User: A phenylalanine sits in a loop of this target, a PqqD family protein from Blautia, right against a nanobody. What contacts does the nanobody start with?
Target: MKIREGFVIREIGGEILGVATGGAAEDFHGMLVLNETAREIWNGLEAGKSEADILELIVERYDVEEETARKDMKHMIEKMKEAGILIP
Starting nanobody: QVQLVESGGALVQPGGSLRLSCAASGFTVGIYAMRWYRQAPGKEREWVAGMDSFSPSASYEDSVKGRFTISRDDARNTVYLQMNSLKPEDTAVYYCNVVSREDYWGQGTQVTVSS

Co-folded model of the target and the binder:
Amino acid sequence: MKIREGFVIREIGGEILGVATGGAAEDFHGMLVLNETAREIWNGLEAGKSEADILELIVERYDVEEETARKDMKHMIEKMKEAGILIP
Amino acid sequence: QVQLVESGGALVQPGGSLRLSCAASGFTVGIYAMRWYRQAPGKEREWVAGMDSFSPSASYEDSVKGRFTISRDDARNTVYLQMNSLKPEDTAVYYCNVVSREDYWGQGTQVTVSS
């Protein structure tokens, strides 16, 4: 499970933006706006980390309850798959 | 071909409630950051509420926190703003917006809170 090529994460004006490039830009007109934990999930998936490892990192680095972080990560992964951003 | 169409604006009494809708076409609302803004007569457009990508969480301007709720319905490709405990100072044209490389705005929907 991996993120398709053609996305870059940029921090602009205090916002964390996901911007499509190359061929992926033809499929997306909007920009992704990520909060800090969404960025960690994105980076972990891009690096090939397991969901368990990503969750552990989030709970360690952020003041967030484990079950909340787990639900949020599951939601994000589901949406990434539905949008074709996350591929097998 | 991106289009945003706001609806649901009305004249209501103080303390009343309204739900605004923002029907989107030309893109899918499910993963993009969506925002509501409003513009009162003689004032600049101001941010009211937003939802970031992938997050079920929302953020709100201080004066509407606790009274307004932004949500989205992926199946209907629609974003909502539930407005409760409305006050005369909430009178404005309300706009929805998708954060994108280009500016996409609807025509807005008028909300008037008056006796």

Model: The binder's CDR1 meets that phenylalanine, F28. CDR2 lies along target L32 and V33 and reaches the helix carrying M76, K79 and M80, while CDR3 meets target M31. Numbering is sequential along each chain, with no antibody scheme. All structures and binding outcomes here are computational predictions, presumably reasonable guesses but not measured results.

User: What does F54L+S57G+R101F do? Binder F54 rests against target L32, L34, M76, K79 and M80, and S57 has no steady partner. R101 touches target M31 and hydrogen-bonds to the A20 backbone.

Model: This candidate scores below the start, which remains the running best. The model cannot place it reliably, so no contacts single out a responsible swap.

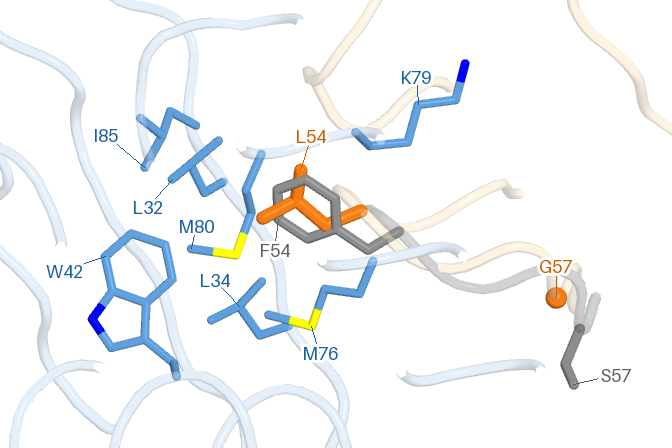
F54L and S57G near target L32, L34 and M76, with old side chains gray, new ones orange and target residues blue. Each close-up shows one of several predicted models, with close polar atoms joined by dashes; the description keeps to bonds found in a majority of the models.

User: What about I31F+Y32L+F54A? Besides F54's patch, this involves binder I31, against target F28 and A83, and Y32, against target F28, G30 and L32.

Model: It is far less likely to bind, by the model, and has no dependable pose. Removing both original rings may cost too much nonpolar contact.

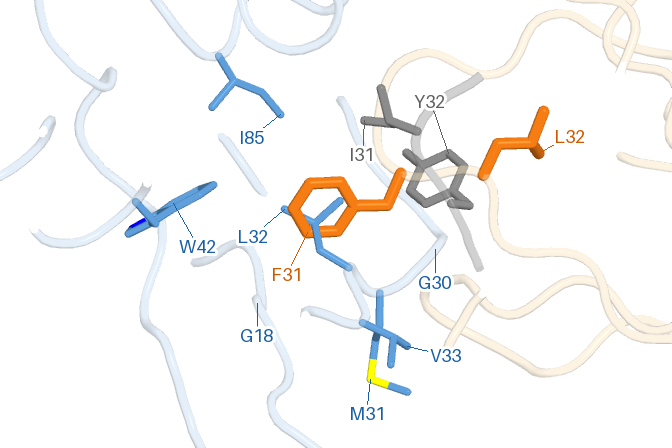
I31F and Y32L laid onto the earlier pose, near target G30, M31 and L32.

User: And D52S, where the CDR2 aspartate lies against target V33?

Model: It scores about level with the start and is not kept. The serine grazes target V33 and N35, and binder R35 gains a salt bridge to target E15. The aspartate seems dispensable.

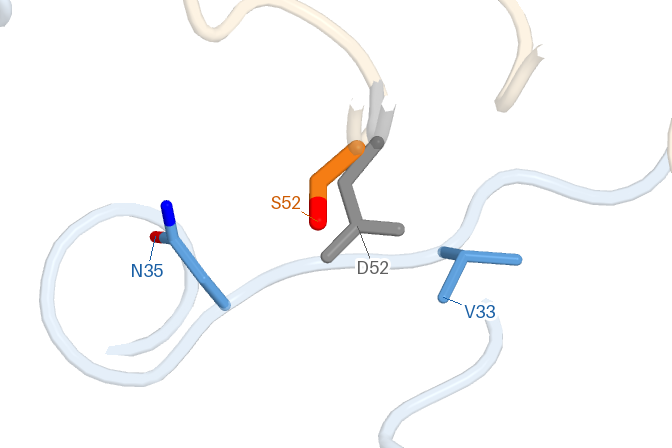
D52S beside target V33 and N35.

User: Y32K replaces the ring beside target F28, G30 and L32. What follows?

Model: The swap is predicted to destabilize the complex, and the pose becomes uncertain. A flexible, charged lysine probably substitutes poorly for a ring on this largely nonpolar patch.

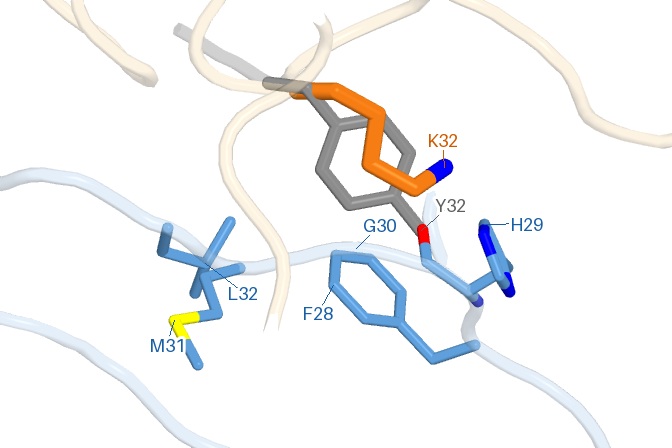
Y32K beside target F28, G30 and L32.

User: How does R35E+D52Y fare? Binder R35 only brushes target V33, which D52 also contacts.

Model: Predicted binding is essentially unchanged, so the start stays. Y52 reaches target V33 and N35, while E35 has no steady partner. Binder V2, F27 and V98 gain contact with target F28, but S53 and V99 lose packing against target V33, perhaps an even trade.

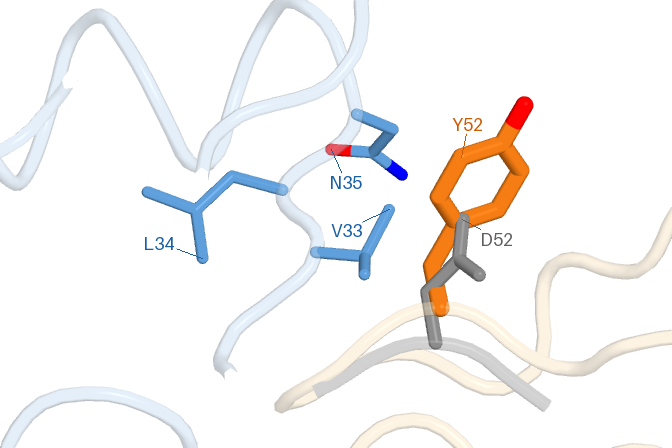
D52Y beside target V33, L34 and N35.

User: What about S55G+P56I+D103Q? In CDR2, S55 skims target N35 and P56 meets target D72. D103 in CDR3 has no lasting contact.

Model: This scores above the start and becomes the running best. I56 touches target A38, D72 and M76, while G55 and Q103 hold nothing steadily. Binder F54 leaves target L32 and gains a backbone hydrogen bond to H75. Isoleucine's longer nonpolar reach may help, though no swap is isolated.

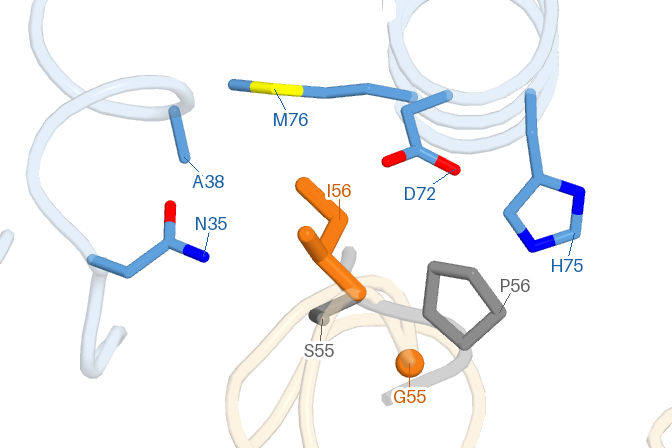
P56I and S55G near target A38, D72 and M76.

User: From there, what does Y32F+F54L+S57Y do? Y32 now contacts target F28, G30, M31 and L32. F54 contacts target L34, M76 and M80 alongside its H75 bond, and S57 grazes target N35.

Model: It is predicted to bind much more weakly than the running best. No reliable arrangement emerges, so contacts cannot explain the drop.

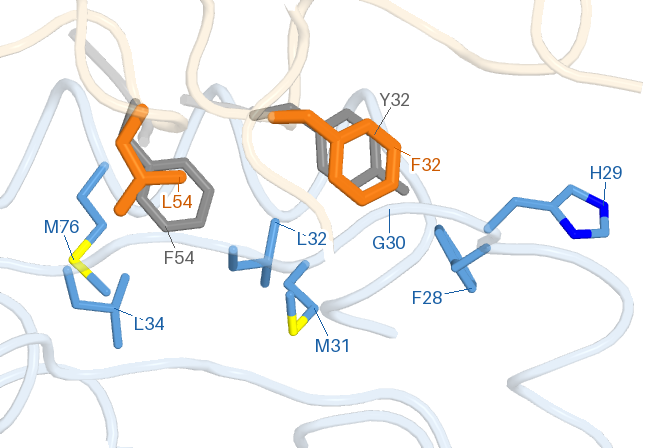
F54L and Y32F with target F28, L32, L34 and M76.

User: And I31V+Y32F+F54L, changing the same rings along with I31, which now lies against target K79 and A83?

Model: This also falls far below the running best, without a settled pose. Trimming several side chains together may leave the interface underfilled.

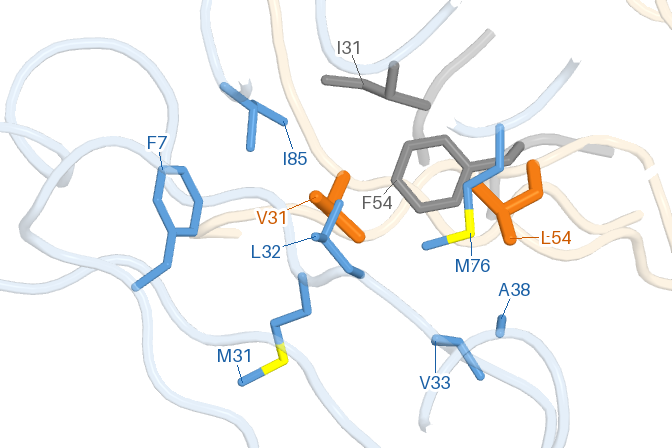
F54L and I31V laid onto the earlier pose, near target L32, V33 and M76.

User: F54L+I56P+S100L alters F54 again, I56 beside target A38, D72 and M76, and CDR3's S100 beside target F28. What is the prediction?

Model: Binding is much less likely, by the model, and the placement is unclear. Restoring proline may undo part of the earlier gain, but its share is unknown.

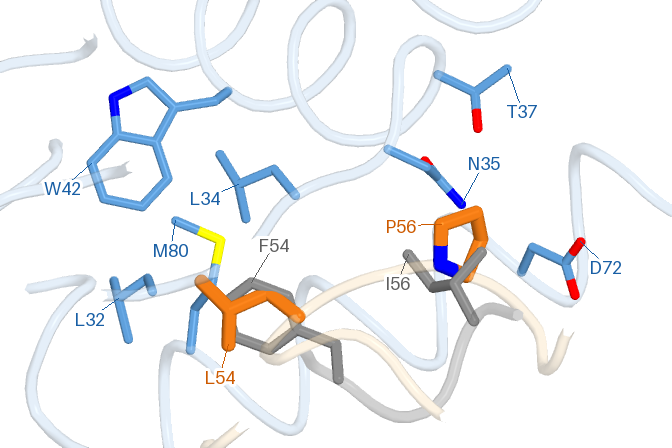
F54L and I56P near target L34, D72 and M80.

User: What of S53F+F54Y+I56V? Besides those contacts at 54 and 56, binder S53 touches target L32 and V33 and hydrogen-bonds to the V33 backbone.

Model: The swaps are predicted to destabilize the complex greatly, leaving no trustworthy pose. A ring at 53 could crowd a spot where the backbones pair closely.

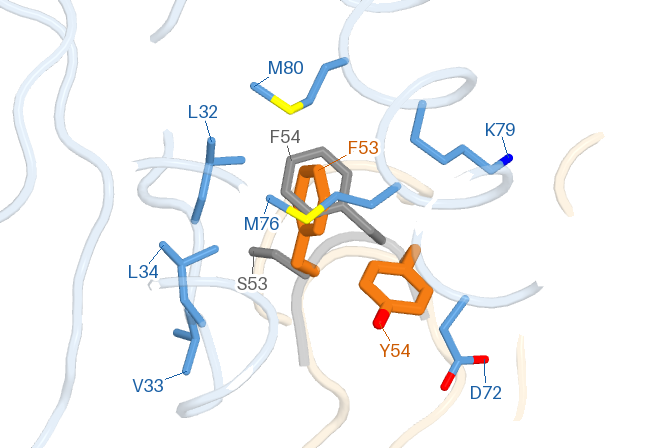
F54Y and S53F near target L32, V33 and M76.

User: What does S100M do alone, replacing the serine against target F28?

Model: It scores below the running best. Methionine meets target H29 and G30 instead, and binder F54 regains target L32. These contacts do not clearly explain the decline, though leaving F28 may matter.

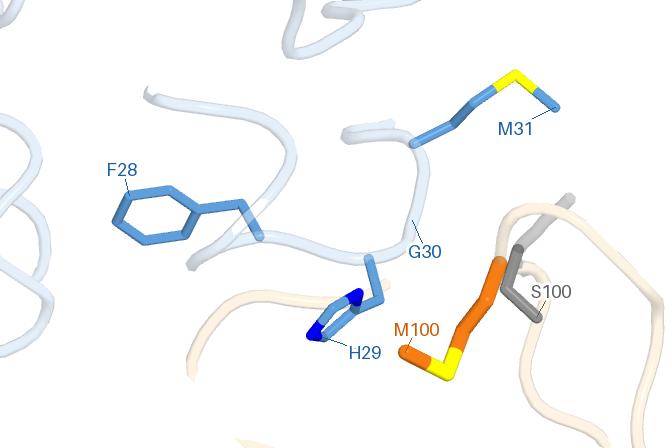
S100M beside target F28, H29 and G30.

User: And F27D+Y32W+S53G? Binder F27 and Y32 both touch target F28, and S53 pairs with target V33.

Model: Predicted binding is far weaker, and the model finds no convincing placement. A charge near target F28, a bulkier ring or a looser backbone could each contribute.

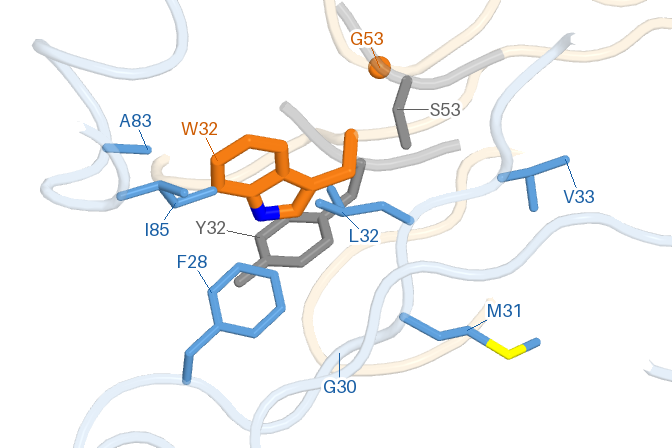
Y32W and S53G near target F28, L32 and V33.

User: How about D52Y+G55S+S100K? D52 touches target V33, G55 has no steady contact, and S100 touches target F28.

Model: This candidate is more likely to bind, by the model, and takes over as the running best. Y52 spans target V33, L34 and N35, and S55 brushes target N35 and H75. K100 hydrogen-bonds to the target's H29 backbone and pairs backbones with M31. Binder I56 trades target M76 for K71 and H75, while target L32 passes from binder Y32 to F54. The new bonds and broader ring contact plausibly help, although D52Y brought no net gain alongside R35E.

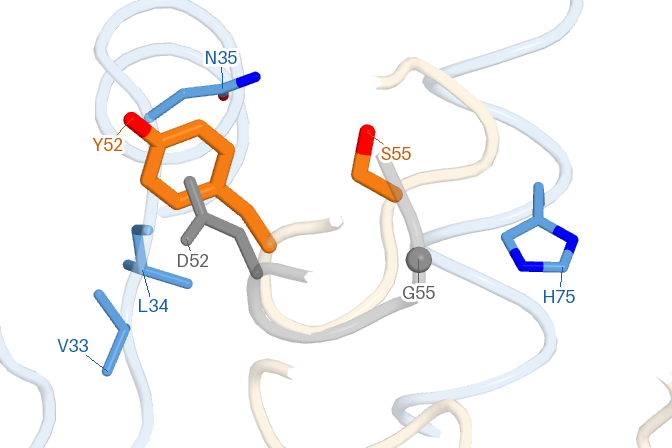
D52Y and G55S beside target V33, N35 and H75.

User: What does Y32F+F54L do on this background? Y32 touches target F28 and G30. F54 touches target L32, L34, M76, K79 and M80, with its backbone bonded to H75.

Model: The pair is predicted to bind more tightly and is carried forward. F32 keeps target F28 and G30, L54 retains target L32, M76 and K79, and binder V99 gains target M31. The contacts do not make the benefit obvious. Both swaps appeared in much poorer candidates, so their effect apparently depends on the other residues present.

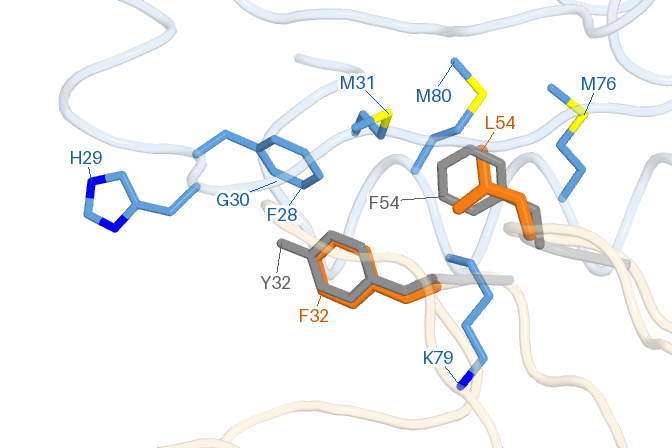
F54L and Y32F with target F28, G30, M76 and K79.

User: And T28D, at a CDR1 threonine with no steady target contact?

Model: It is predicted to stabilize the complex, giving a new running best. D28 forms a salt bridge with target K79. That attraction probably outweighs the like charge of nearby target E82 and the loss of hydrogen bonds from binder S57 to target D72 and binder R72 to target H75.

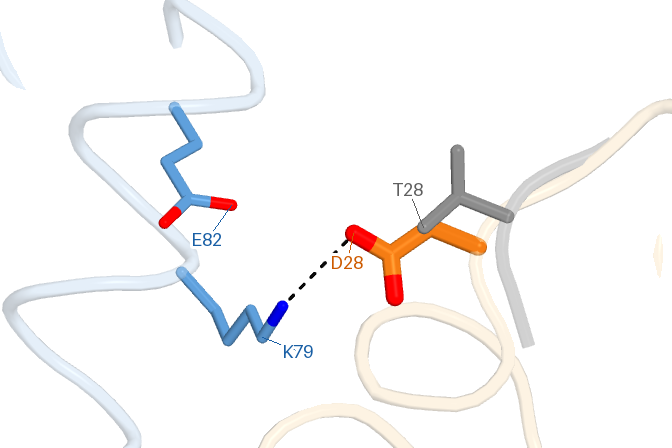
T28D beside target K79 and E82.

User: What about S53A+L54M+R101N? S53 touches target L32 and bonds to V33. L54 contacts target L32, M76, K79 and M80 and bonds to H75, while R101 touches target H29.

Model: It scores above the running best and replaces it. A53 keeps target L32 and the backbone pairing with V33, so the serine hydroxyl appears unnecessary. M54 lies against target M76, K79 and M80, N101 skims target G30 and M31, and binder F32 gains target L32. Flexible methionine may fit the helix well, but the credit cannot be divided.

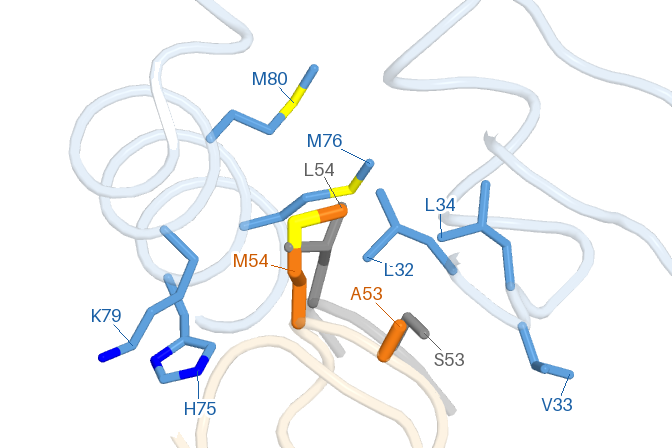
L54M and S53A near target V33, M76 and M80.

User: And I31L+A53S+I56L? I31 meets target F28 and A83, and A53 meets target L32 and V33. I56 contacts target K71, D72 and H75, with a backbone bond to D72.

Model: The score hardly moves, and the running best stays. L31 adds target L32, S53 restores the extra bond to target V33, and L56 keeps the same partners. Binder S55 gains a hydrogen bond to target N35. These similarly sized side chains seem roughly interchangeable here.

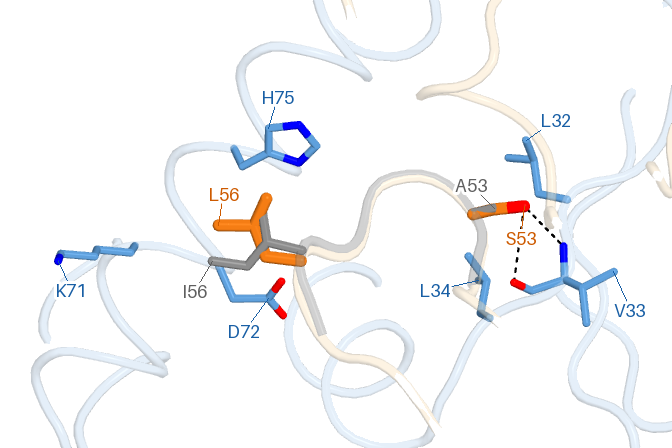
I56L and A53S near target V33, D72 and H75.

User: What does F32S+Y52M+V99L do? F32 covers target F28, G30, M31 and L32, Y52 covers target V33 through N35, and V99 touches target M31 and V33.

Model: It is predicted to bind far more weakly, with no well-defined pose. Losing both rings probably strips much of the packing against the loop, though V99L may contribute.

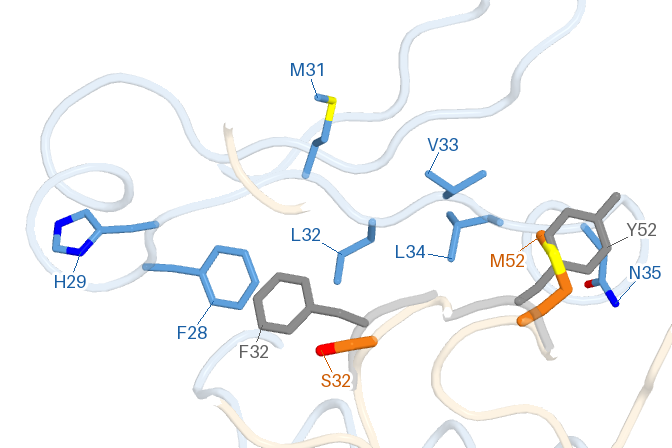
Y52M and F32S laid onto the earlier pose, near target F28, L32 and V33.

User: Which design is best overall?

Model: The candidate produced by S53A+L54M+R101N, which scores far above the start and has a confidently predicted interface. Relative to the start, it carries T28D+Y32F+D52Y+S53A+F54M+P56I+S100K+R101N+D103Q.
Final nanobody: QVQLVESGGALVQPGGSLRLSCAASGFDVGIFAMRWYRQAPGKEREWVAGMYAMSISASYEDSVKGRFTISRDDARNTVYLQMNSLKPEDTAVYYCNVVKNEQYWGQGTQVTVSS

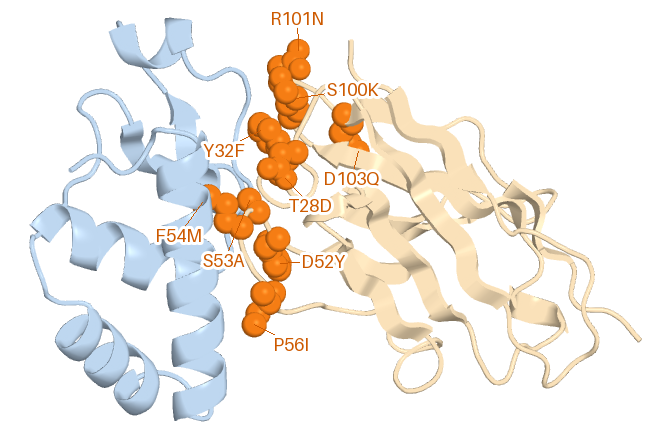
The final complex, with the target pale blue, the binder pale orange and side chains that differ from the start as orange spheres.

User: So what does this target want from a binder?

Model: The predictions favor nonpolar cover over the target loop from F28 to N35: an aliphatic residue at binder 31, phenylalanine at 32 and tyrosine at 52, supported by A33 and V99. Backbone pairing holds the same loop, with alanine or serine at binder 53 facing target V33, and binder K100 facing target M31.

Along the helix, they favor a sizeable hydrophobic residue at binder 54, here methionine, against target M76, K79 and M80, and isoleucine or leucine at 56 beside target K71, D72 and H75. Binder D28 and framework D74 both form salt bridges with target K79, and T28D is the only gain traced to a single swap.

They disfavor lysine at binder 32 and methionine at 100, each tested alone. Removing several rings together or putting bulk at 53 also looks risky, though that evidence comes from combined swaps. A swap seen in a poorly scoring combination can still belong in a better one.